Designing a minibinder against a JAB domain protein

The surface this binder covers is a patch of beta strands and neighbouring loops, drawn mostly from the two ends of the target's chain. The target is a JAB domain-containing protein from Gammaproteobacteria, and the sequence here may be just one domain of it. The binder has 66 residues and meets the patch with its opening loop and its first and third helices.

Target: MIRIFFYPDNTRYVLFTEQALSHMYAHAQRRLWQKEAGGEVFSSEPGSSGLVIHTATGPNRADYRRRCAWNPDIKASDRNRQIEFSHNRHVVGLWHTHPEIYPSPSARDQKTTWEYLDSFHGERSRYLMVIIGNHGGVPNMGVWLASCQPSREWTQLCEATIACGKTNLQFKGAARTIGDLQNGSCKSE

Starting binder: GPKLSFDTLIDINKVLYKEATSKKVKKIIKRFIKKLKKAKKEGLDPNSPDILSDFASVLLSFQMQS

Modelled complex:
């Protein structure tokens, strides 16, 4: 099973492979005591208008993890990037889990995403934030994008979905203002 | 609502073709790509119910192969 998320203009998209999704779903906080998990997502063509996410990495043993917080072990993250690079895969975003059904990024999630984008010193025009909800075998999933071309924008991508047993395509999620991003989400520290 | 383009739909379906594991599903995707290219040349609407329903059918077929 795959998942496809479109930019609001629908000229570009992000596609998650079953491998990347299965990795992230394994860490969904389905039980009340489970701590947040996170890591990075990778693509063989990081600059493509159709961004394919082939793999996800993390969590790492030395990550900082709490019920409502996740921060990566930077050394482990760098090692993961080196391994992925040896297979021609390049980091394109962050993922982590939230203890909520409908995940929404905190102000910190958004700030962290911008900091990662800026760390590429203009060699990347965008960076993903992927958040996995806490309910079901196939959790709700949100995808946000920090982009700096043509200007700095924070955007929620829209997921293409199919109603069970139907051939009707649906689009879920929409671009929201920064103020709306803080409502109903568990804040990360 | 979405404003998909034919180029976007064709590109996505080329990715789906590459990721598909079933020969039957690959054939379905390839046939849909041919339909999209023809519809583009004819100046049809990529967001018509017909096109979007066919795309949903491709996605459903892709999900059922695994």
């Amino acid at each position: 099973m795959i998942r496809i998320f479109f930019y609001p203009d629908n000229t570009r998209y992000v596609l998650f492979t079953e491998q990347a999704l299965s990795h992230m779903y394994a860490h969904a906080q389905r039980r009340l005591w489970q701590k947040e998990a996170g890591g990075e997502v990778f693509s063989s063509e990081p600059g493509s208008s159709g961004l394919v996410i082939h793999t996800a990495t993390g969590p790492n043993r030395a990550d900082y993890r709490r019920r409502c917080a996740w921060n990566p072990d930077i050394k482990a993250s760098d090692r993961n990037r080196q391994i992925e690079f040896s297979h021609n895969r390049h980091v394109v975003g962050l993922w982590h889990t939230h203890p909520e059904i409908y995940p929404s990024p905190s102000a910190r999630d958004q700030k962290t995403t911008w900091e990662y984008l800026d760390s590429f010193h203009g060699e990347r025009s965008r960076y993903l934030m992927v958040i996995i909800g806490n309910h079901g075998g196939v959790p709700n999933m949100g995808v946000w994008l920090a982009s700096c071309q043509p200007s700095r924008e924070w955007t929620q991508l829209c997921e293409a979905t199919i109603a069970c047993g139907k051939t009707n395509l649906q689009f879920k999620g929409a671009a929201r203002t920064i103020g709306d991003l803080q409502n109903g989400s568990c804040k990360s520290e | 609502g979405p404003k998909l383009s034919f180029d976007t739909l064709i590109d996505i379906n080329k990715v789906l073709y590459k990721e598909a594991t079933s020969k039957k599903v690959k054939k379905i995707i390839k046939r849909f790509i041919k339909k999209l290219k023809k519809a583009k040349k004819e100046g049809l609407d990529p967001n018509s119910p017909d096109i979007l329903s066919d795309f949903a059918s491709v996605l459903l077929s892709f999900q059922m192969q695994s």

Every structure and binding outcome here comes from a computer prediction, not an experiment. Each design makes swaps in the working design, the best so far, and is compared with it.

Do the binder swaps D11E and F62Y help, hurt or make no difference? Asp11 hydrogen-bonds to and rests against the target's Tyr13, while Phe62 sits on the target's Ile2. They hurt predicted binding. Glu11 keeps the hydrogen bond but loses the packing, and Tyr62 reaches the target's Met1 as well as Ile2. The longer acid may fit Tyr13 less snugly, though either swap could be responsible.

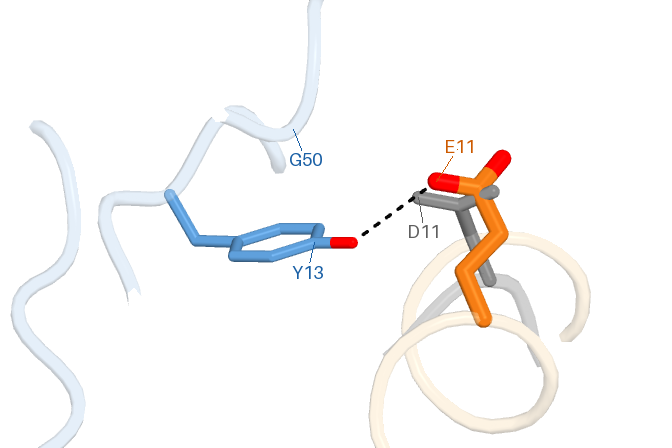
D11E beside the target's Tyr13 and Gly50, with the old side chain gray, the new one orange and target residues blue. Here and below, any dashes link polar atoms that lie close in one sampled model; only those that persist from model to model count as bonds in the text.

How do E19L and L59I affect recognition? Glu19 only grazes the target's Thr17 and His54, and Leu59 lies against its Ile162. Predicted recognition improves, and both swaps enter the working design. Leu19 settles onto Thr17, Ile59 stays on Ile162, and the binder's Gln63 gains a hydrogen bond to the backbone of the target's Ile2, although helix 1 loses some hydrophobic contacts. Leucine plausibly suits threonine's methyl group better than a charged side chain does, but the pair shares the credit.

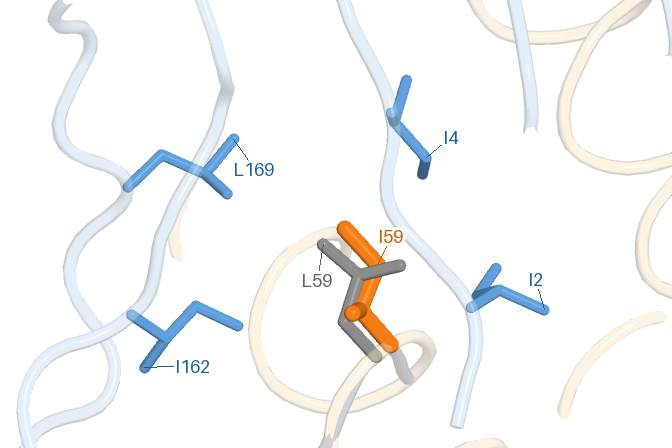
L59I among the target's Ile2, Ile4, Ile162 and Leu169.

Are P49K and S66N worth keeping? Neither Pro49 nor Ser66 has a steady contact with the target. Predicted binding is about flat, so the working design stands. The new residues make no steady contact either, which probably explains the indifference.

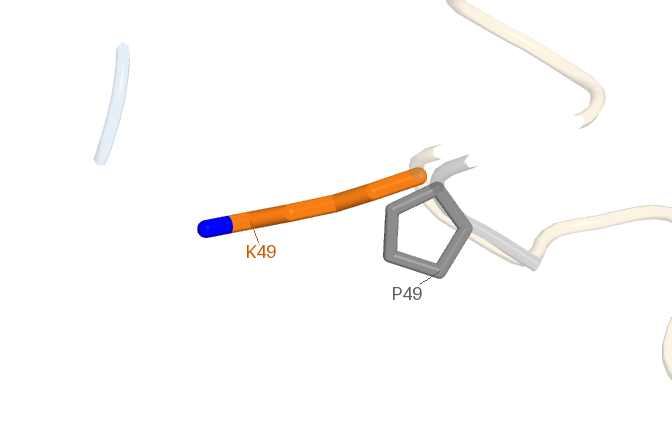
P49K, with no target residue near enough to draw.

How does a design with L19R and F55W fare? Leu19 rests on the target's Thr17, and Phe55 on its Leu169. It fares far worse in the prediction, which finds no reliable binding arrangement. Added charge at one nonpolar contact or added bulk at the other could be the cause.

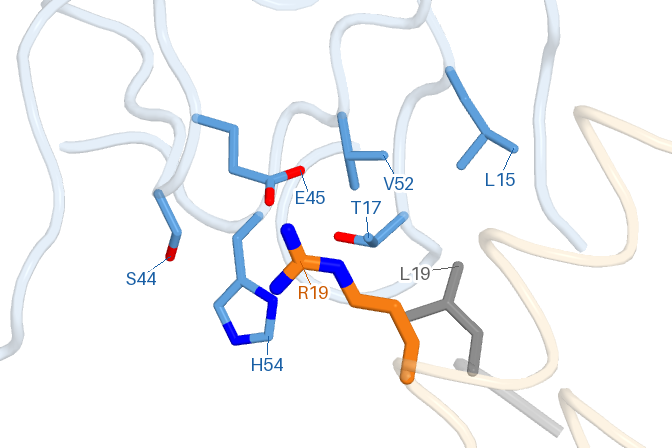
L19R with the target's Leu15, Thr17, Val52 and His54.

What do F55R and A56Q do to binding? Phe55 covers the target's Leu169, and little Ala56 tucks against Ile162, Thr167 and Leu169. They are predicted to hurt badly. The binder shifts, Arg55 finds no steady partner, and Gln56 merely brushes the target's Cys164. Long polar side chains seem poorly suited to this close, largely hydrophobic fit.

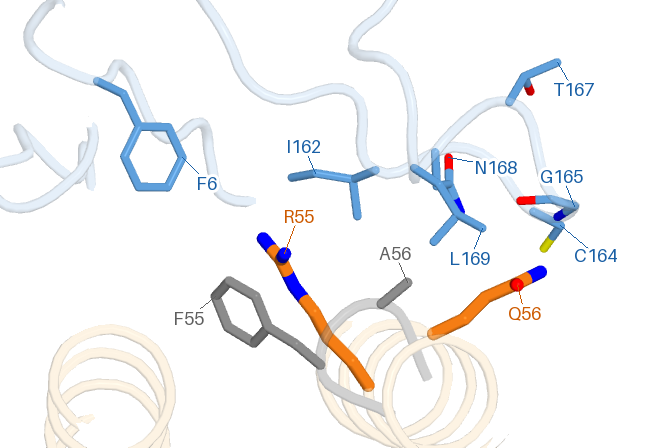
A56Q and F55R near the target's Ile162, Cys164, Thr167 and Leu169.

What happens to recognition with F55K and I59V? Phe55 and Ile59 lie on the target's Leu169 and Ile162, respectively. Modelled recognition suffers greatly. The binder shifts again, with Val59 still on Ile162 but Lys55 holding no steady contact. Losing the ring on Leu169 is the likelier cause, though the smaller valine may contribute.

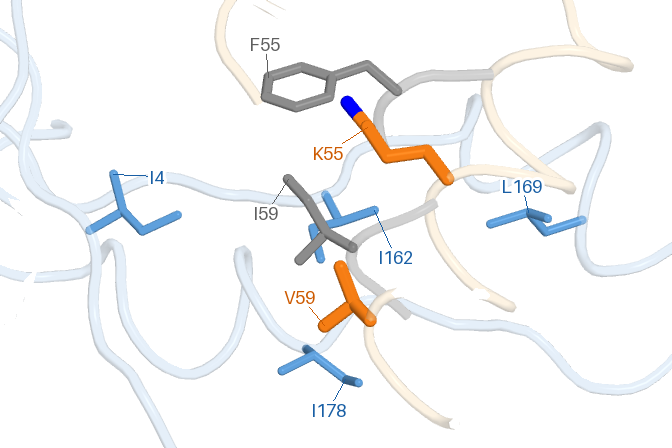
I59V and F55K with the target's Ile4, Ile162, Leu169 and Ile178.

Should G1Y and F62W stay or go? Gly1 has no lasting target contact, and Phe62 leans on the target's Ile2. They go, as predicted binding worsens. Tyr1 skims the target's Phe171 and Trp62 adds a contact with its Glu18, while the binder's Leu19 leaves Thr17. Both larger rings tried at position 62 come in weaker designs, hinting at limited room, but neither is tested alone.

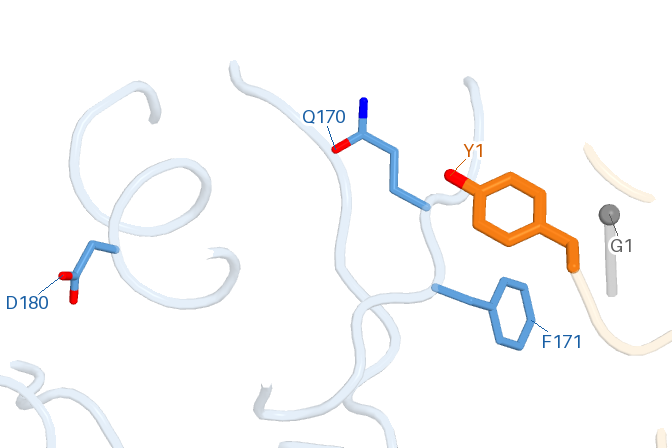
G1Y near the target's Gln170, Phe171 and Asp180.

How does the binder fare with T8S and Q63N? Thr8 hydrogen-bonds to the backbone of the target's Thr11. Gln63 bonds to the backbone of Ile2 and nestles against Met1 and Ile2. It is predicted to fare worse. Ser8 loses the hydrogen bond and makes only glancing contacts, while Asn63 keeps its bond but stops packing against Ile2. Threonine's methyl group may help hold its hydroxyl in place.

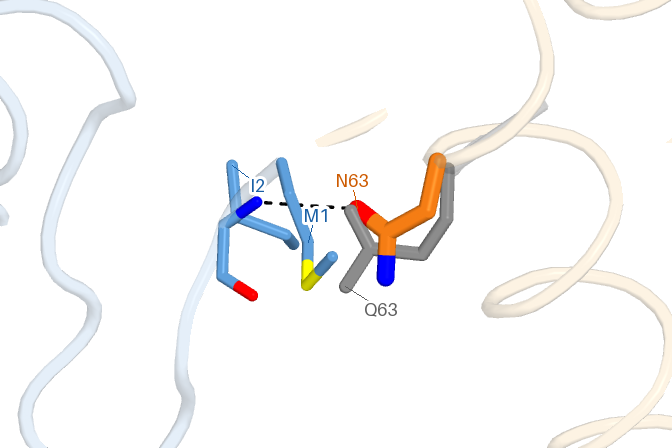
Q63N beside the target's Met1 and Ile2.

Is Q63N helpful, harmful or neutral when paired with L60F? Leu60 touches the target's Ile162, and Gln63 holds Met1 and Ile2. The pair is about neutral for predicted binding and is not carried forward. Asn63 again keeps the backbone bond. Phe60 hardly reaches Ile162, but the binder's Ile59 picks up the target's Ile4. This points toward T8S as the previous design's problem, unless Phe60 is compensating here.

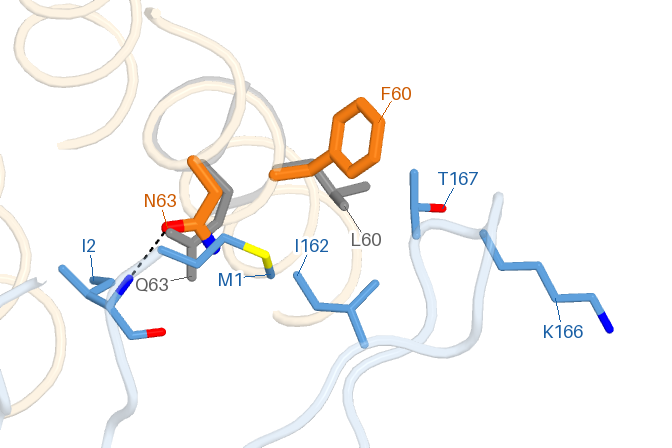
Q63N and L60F with the target's Met1, Ile2, Ile162 and Thr167.

How well is the target recognised after D11G and F55H? Asp11 bonds to the target's Tyr13, and Phe55 covers its Leu169. Predicted recognition suffers sharply, and no dependable pose emerges. Glycine has no side chain to offer Tyr13, and histidine is a more polar partner for leucine, so either loss could matter.

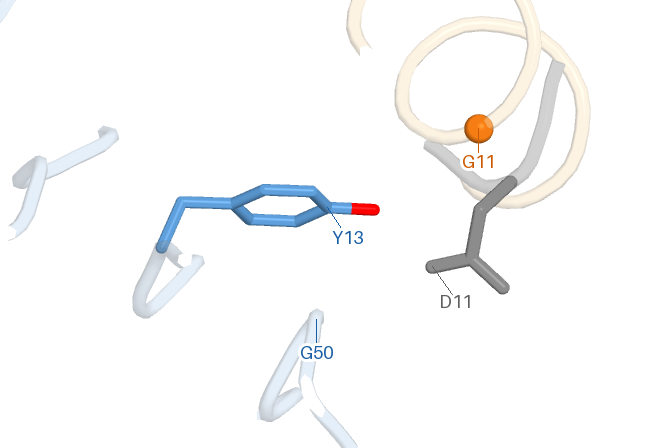
D11G beside the target's Tyr13 and Gly50.

Keep or cut I12E and S53G? Ile12 sits against the target's Ile4 and Tyr13, while Ser53 just brushes its Thr167. Cut, because predicted binding is far worse, with no trustworthy pose. Burying a charge among hydrophobic strand residues is probably costly, and glycine may also loosen helix 3.

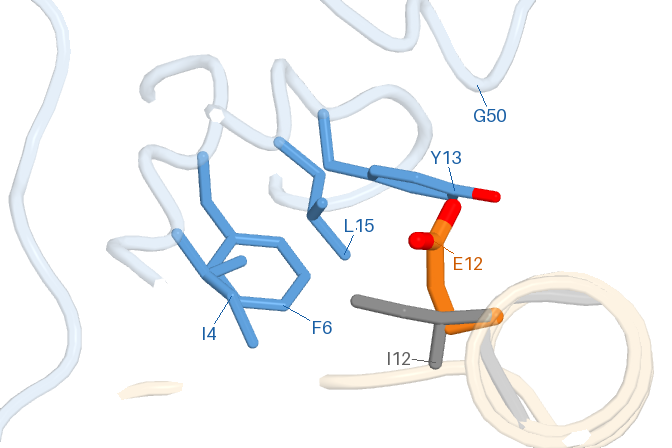
I12E laid onto the working design's pose, among the target's Ile4, Phe6, Tyr13 and Leu15.

How does a design carrying D11Y and Q63L compare? Asp11 hydrogen-bonds to the target's Tyr13, and Gln63 to the backbone of its Ile2. It fares far worse computationally, and the binder cannot be placed with confidence. Leucine's side chain cannot hydrogen-bond, and tyrosine is much bulkier than aspartate, so two polar anchors may be lost at once.

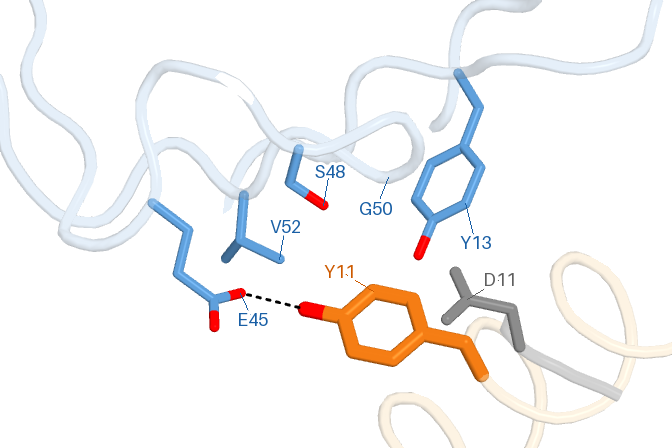
D11Y near the target's Tyr13, Glu45, Ser48 and Val52.

Do I12Y and L19Q help or hurt? Ile12 contacts the target's Ile4 and Tyr13, and Leu19 its Thr17. They hurt predicted binding severely, leaving no convincing pose. Both designs that change Ile12 do badly, as do both that replace Leu19, which suggests a preference for aliphatic side chains without isolating either position.

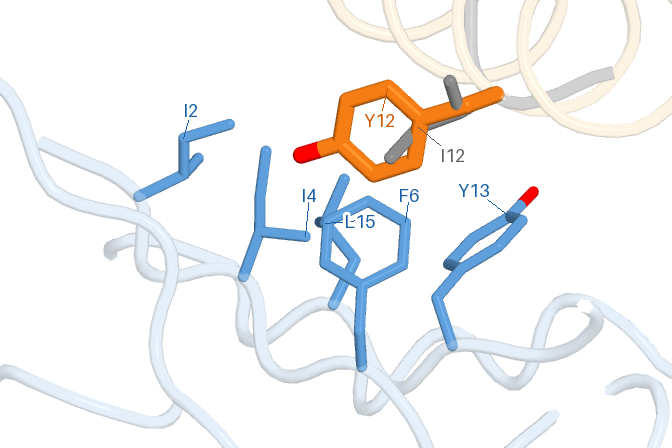
I12Y laid onto the working design's pose, among the target's Ile2, Ile4, Phe6, Tyr13 and Leu15.

What do D11G and L16K do to recognition? Asp11 holds the target's Tyr13, while Leu16 lightly touches its Ile2 and Leu15. Predicted recognition looks essentially the same, so the working design stays. The binder takes a different pose, in which Gly11 has no steady contact and Lys16 hydrogen-bonds to Tyr13. Lysine may be standing in for aspartate, so Asp11 looks dispensable in at least one arrangement.

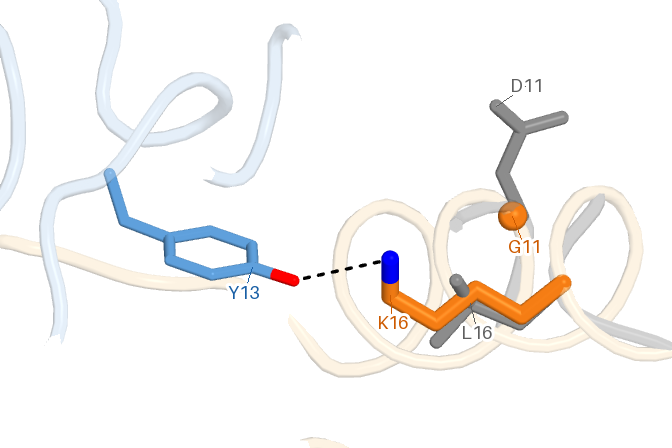
L16K and D11G by the target's Tyr13, with the old binder laid onto the new pose.

What is the call on L4P and L52M? Leu4, in the opening loop, lies on the target's Phe6 and Asn10, and Leu52 grazes its Thr167 and Leu169. Keep both, as predicted binding improves. Pro4 stays on Phe6, the binder's Pro2 gains Phe6 and Cys158, and Thr8 also reaches Phe6, though Ile12 lets go of Ile4. Met52 remains peripheral. Proline may stiffen the loop around the aromatic ring, but its effect is not separated from methionine's.

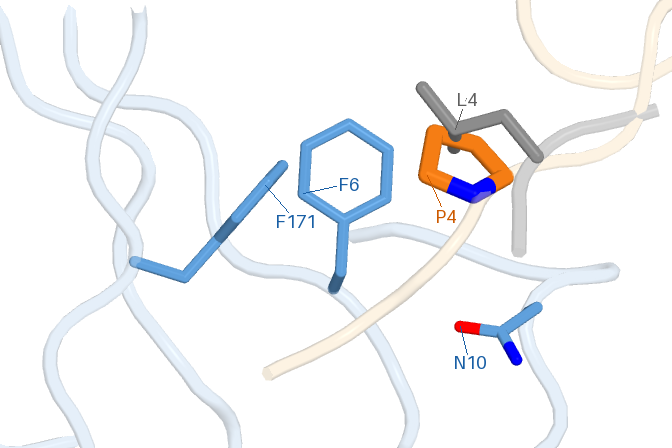
L4P with the target's Phe6, Asn10 and Phe171.

That design is the best overall. It carries E19L, L59I, L4P and L52M, has a confidently modelled interface, and is predicted to bind far better than the starting binder.

Final binder: GPKPSFDTLIDINKVLYKLATSKKVKKIIKRFIKKLKKAKKEGLDPNSPDIMSDFASVILSFQMQS

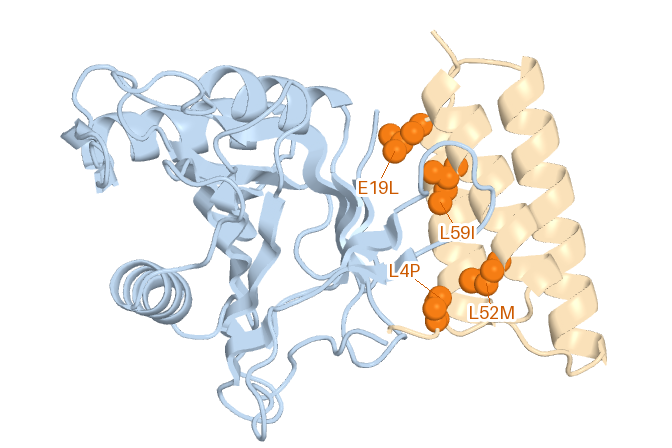
The final complex, with the target pale blue, the binder pale orange and side chains that differ from the start as orange spheres.

So what does this target want? The predictions favor close hydrophobic packing held by a few hydrogen bonds. In the binder's opening loop, prolines at 2 and 4 gather around the target's Phe6. On helix 1, they favor Thr8 bonding to the backbone of Asn10 and Thr11, aliphatic Ile12 against Phe6 and Tyr13, and a hydrogen-bond partner for Tyr13, here Asp11. Leucine is the favored choice at 19, although it is not among the final model's steady contacts.

On helix 3, they favor Phe55 on the target's Leu169, a small residue at 56, aliphatic side chains at 59 and 60 against Ile162, Phe62 on Ile2, and an amide at 63 to bond with Ile2's backbone. They disfavor charged, polar or larger replacements at 12, 55 and 56, arginine or glutamine at 19, and bigger rings at 62. Because every swap comes paired with another, these preferences remain inferences.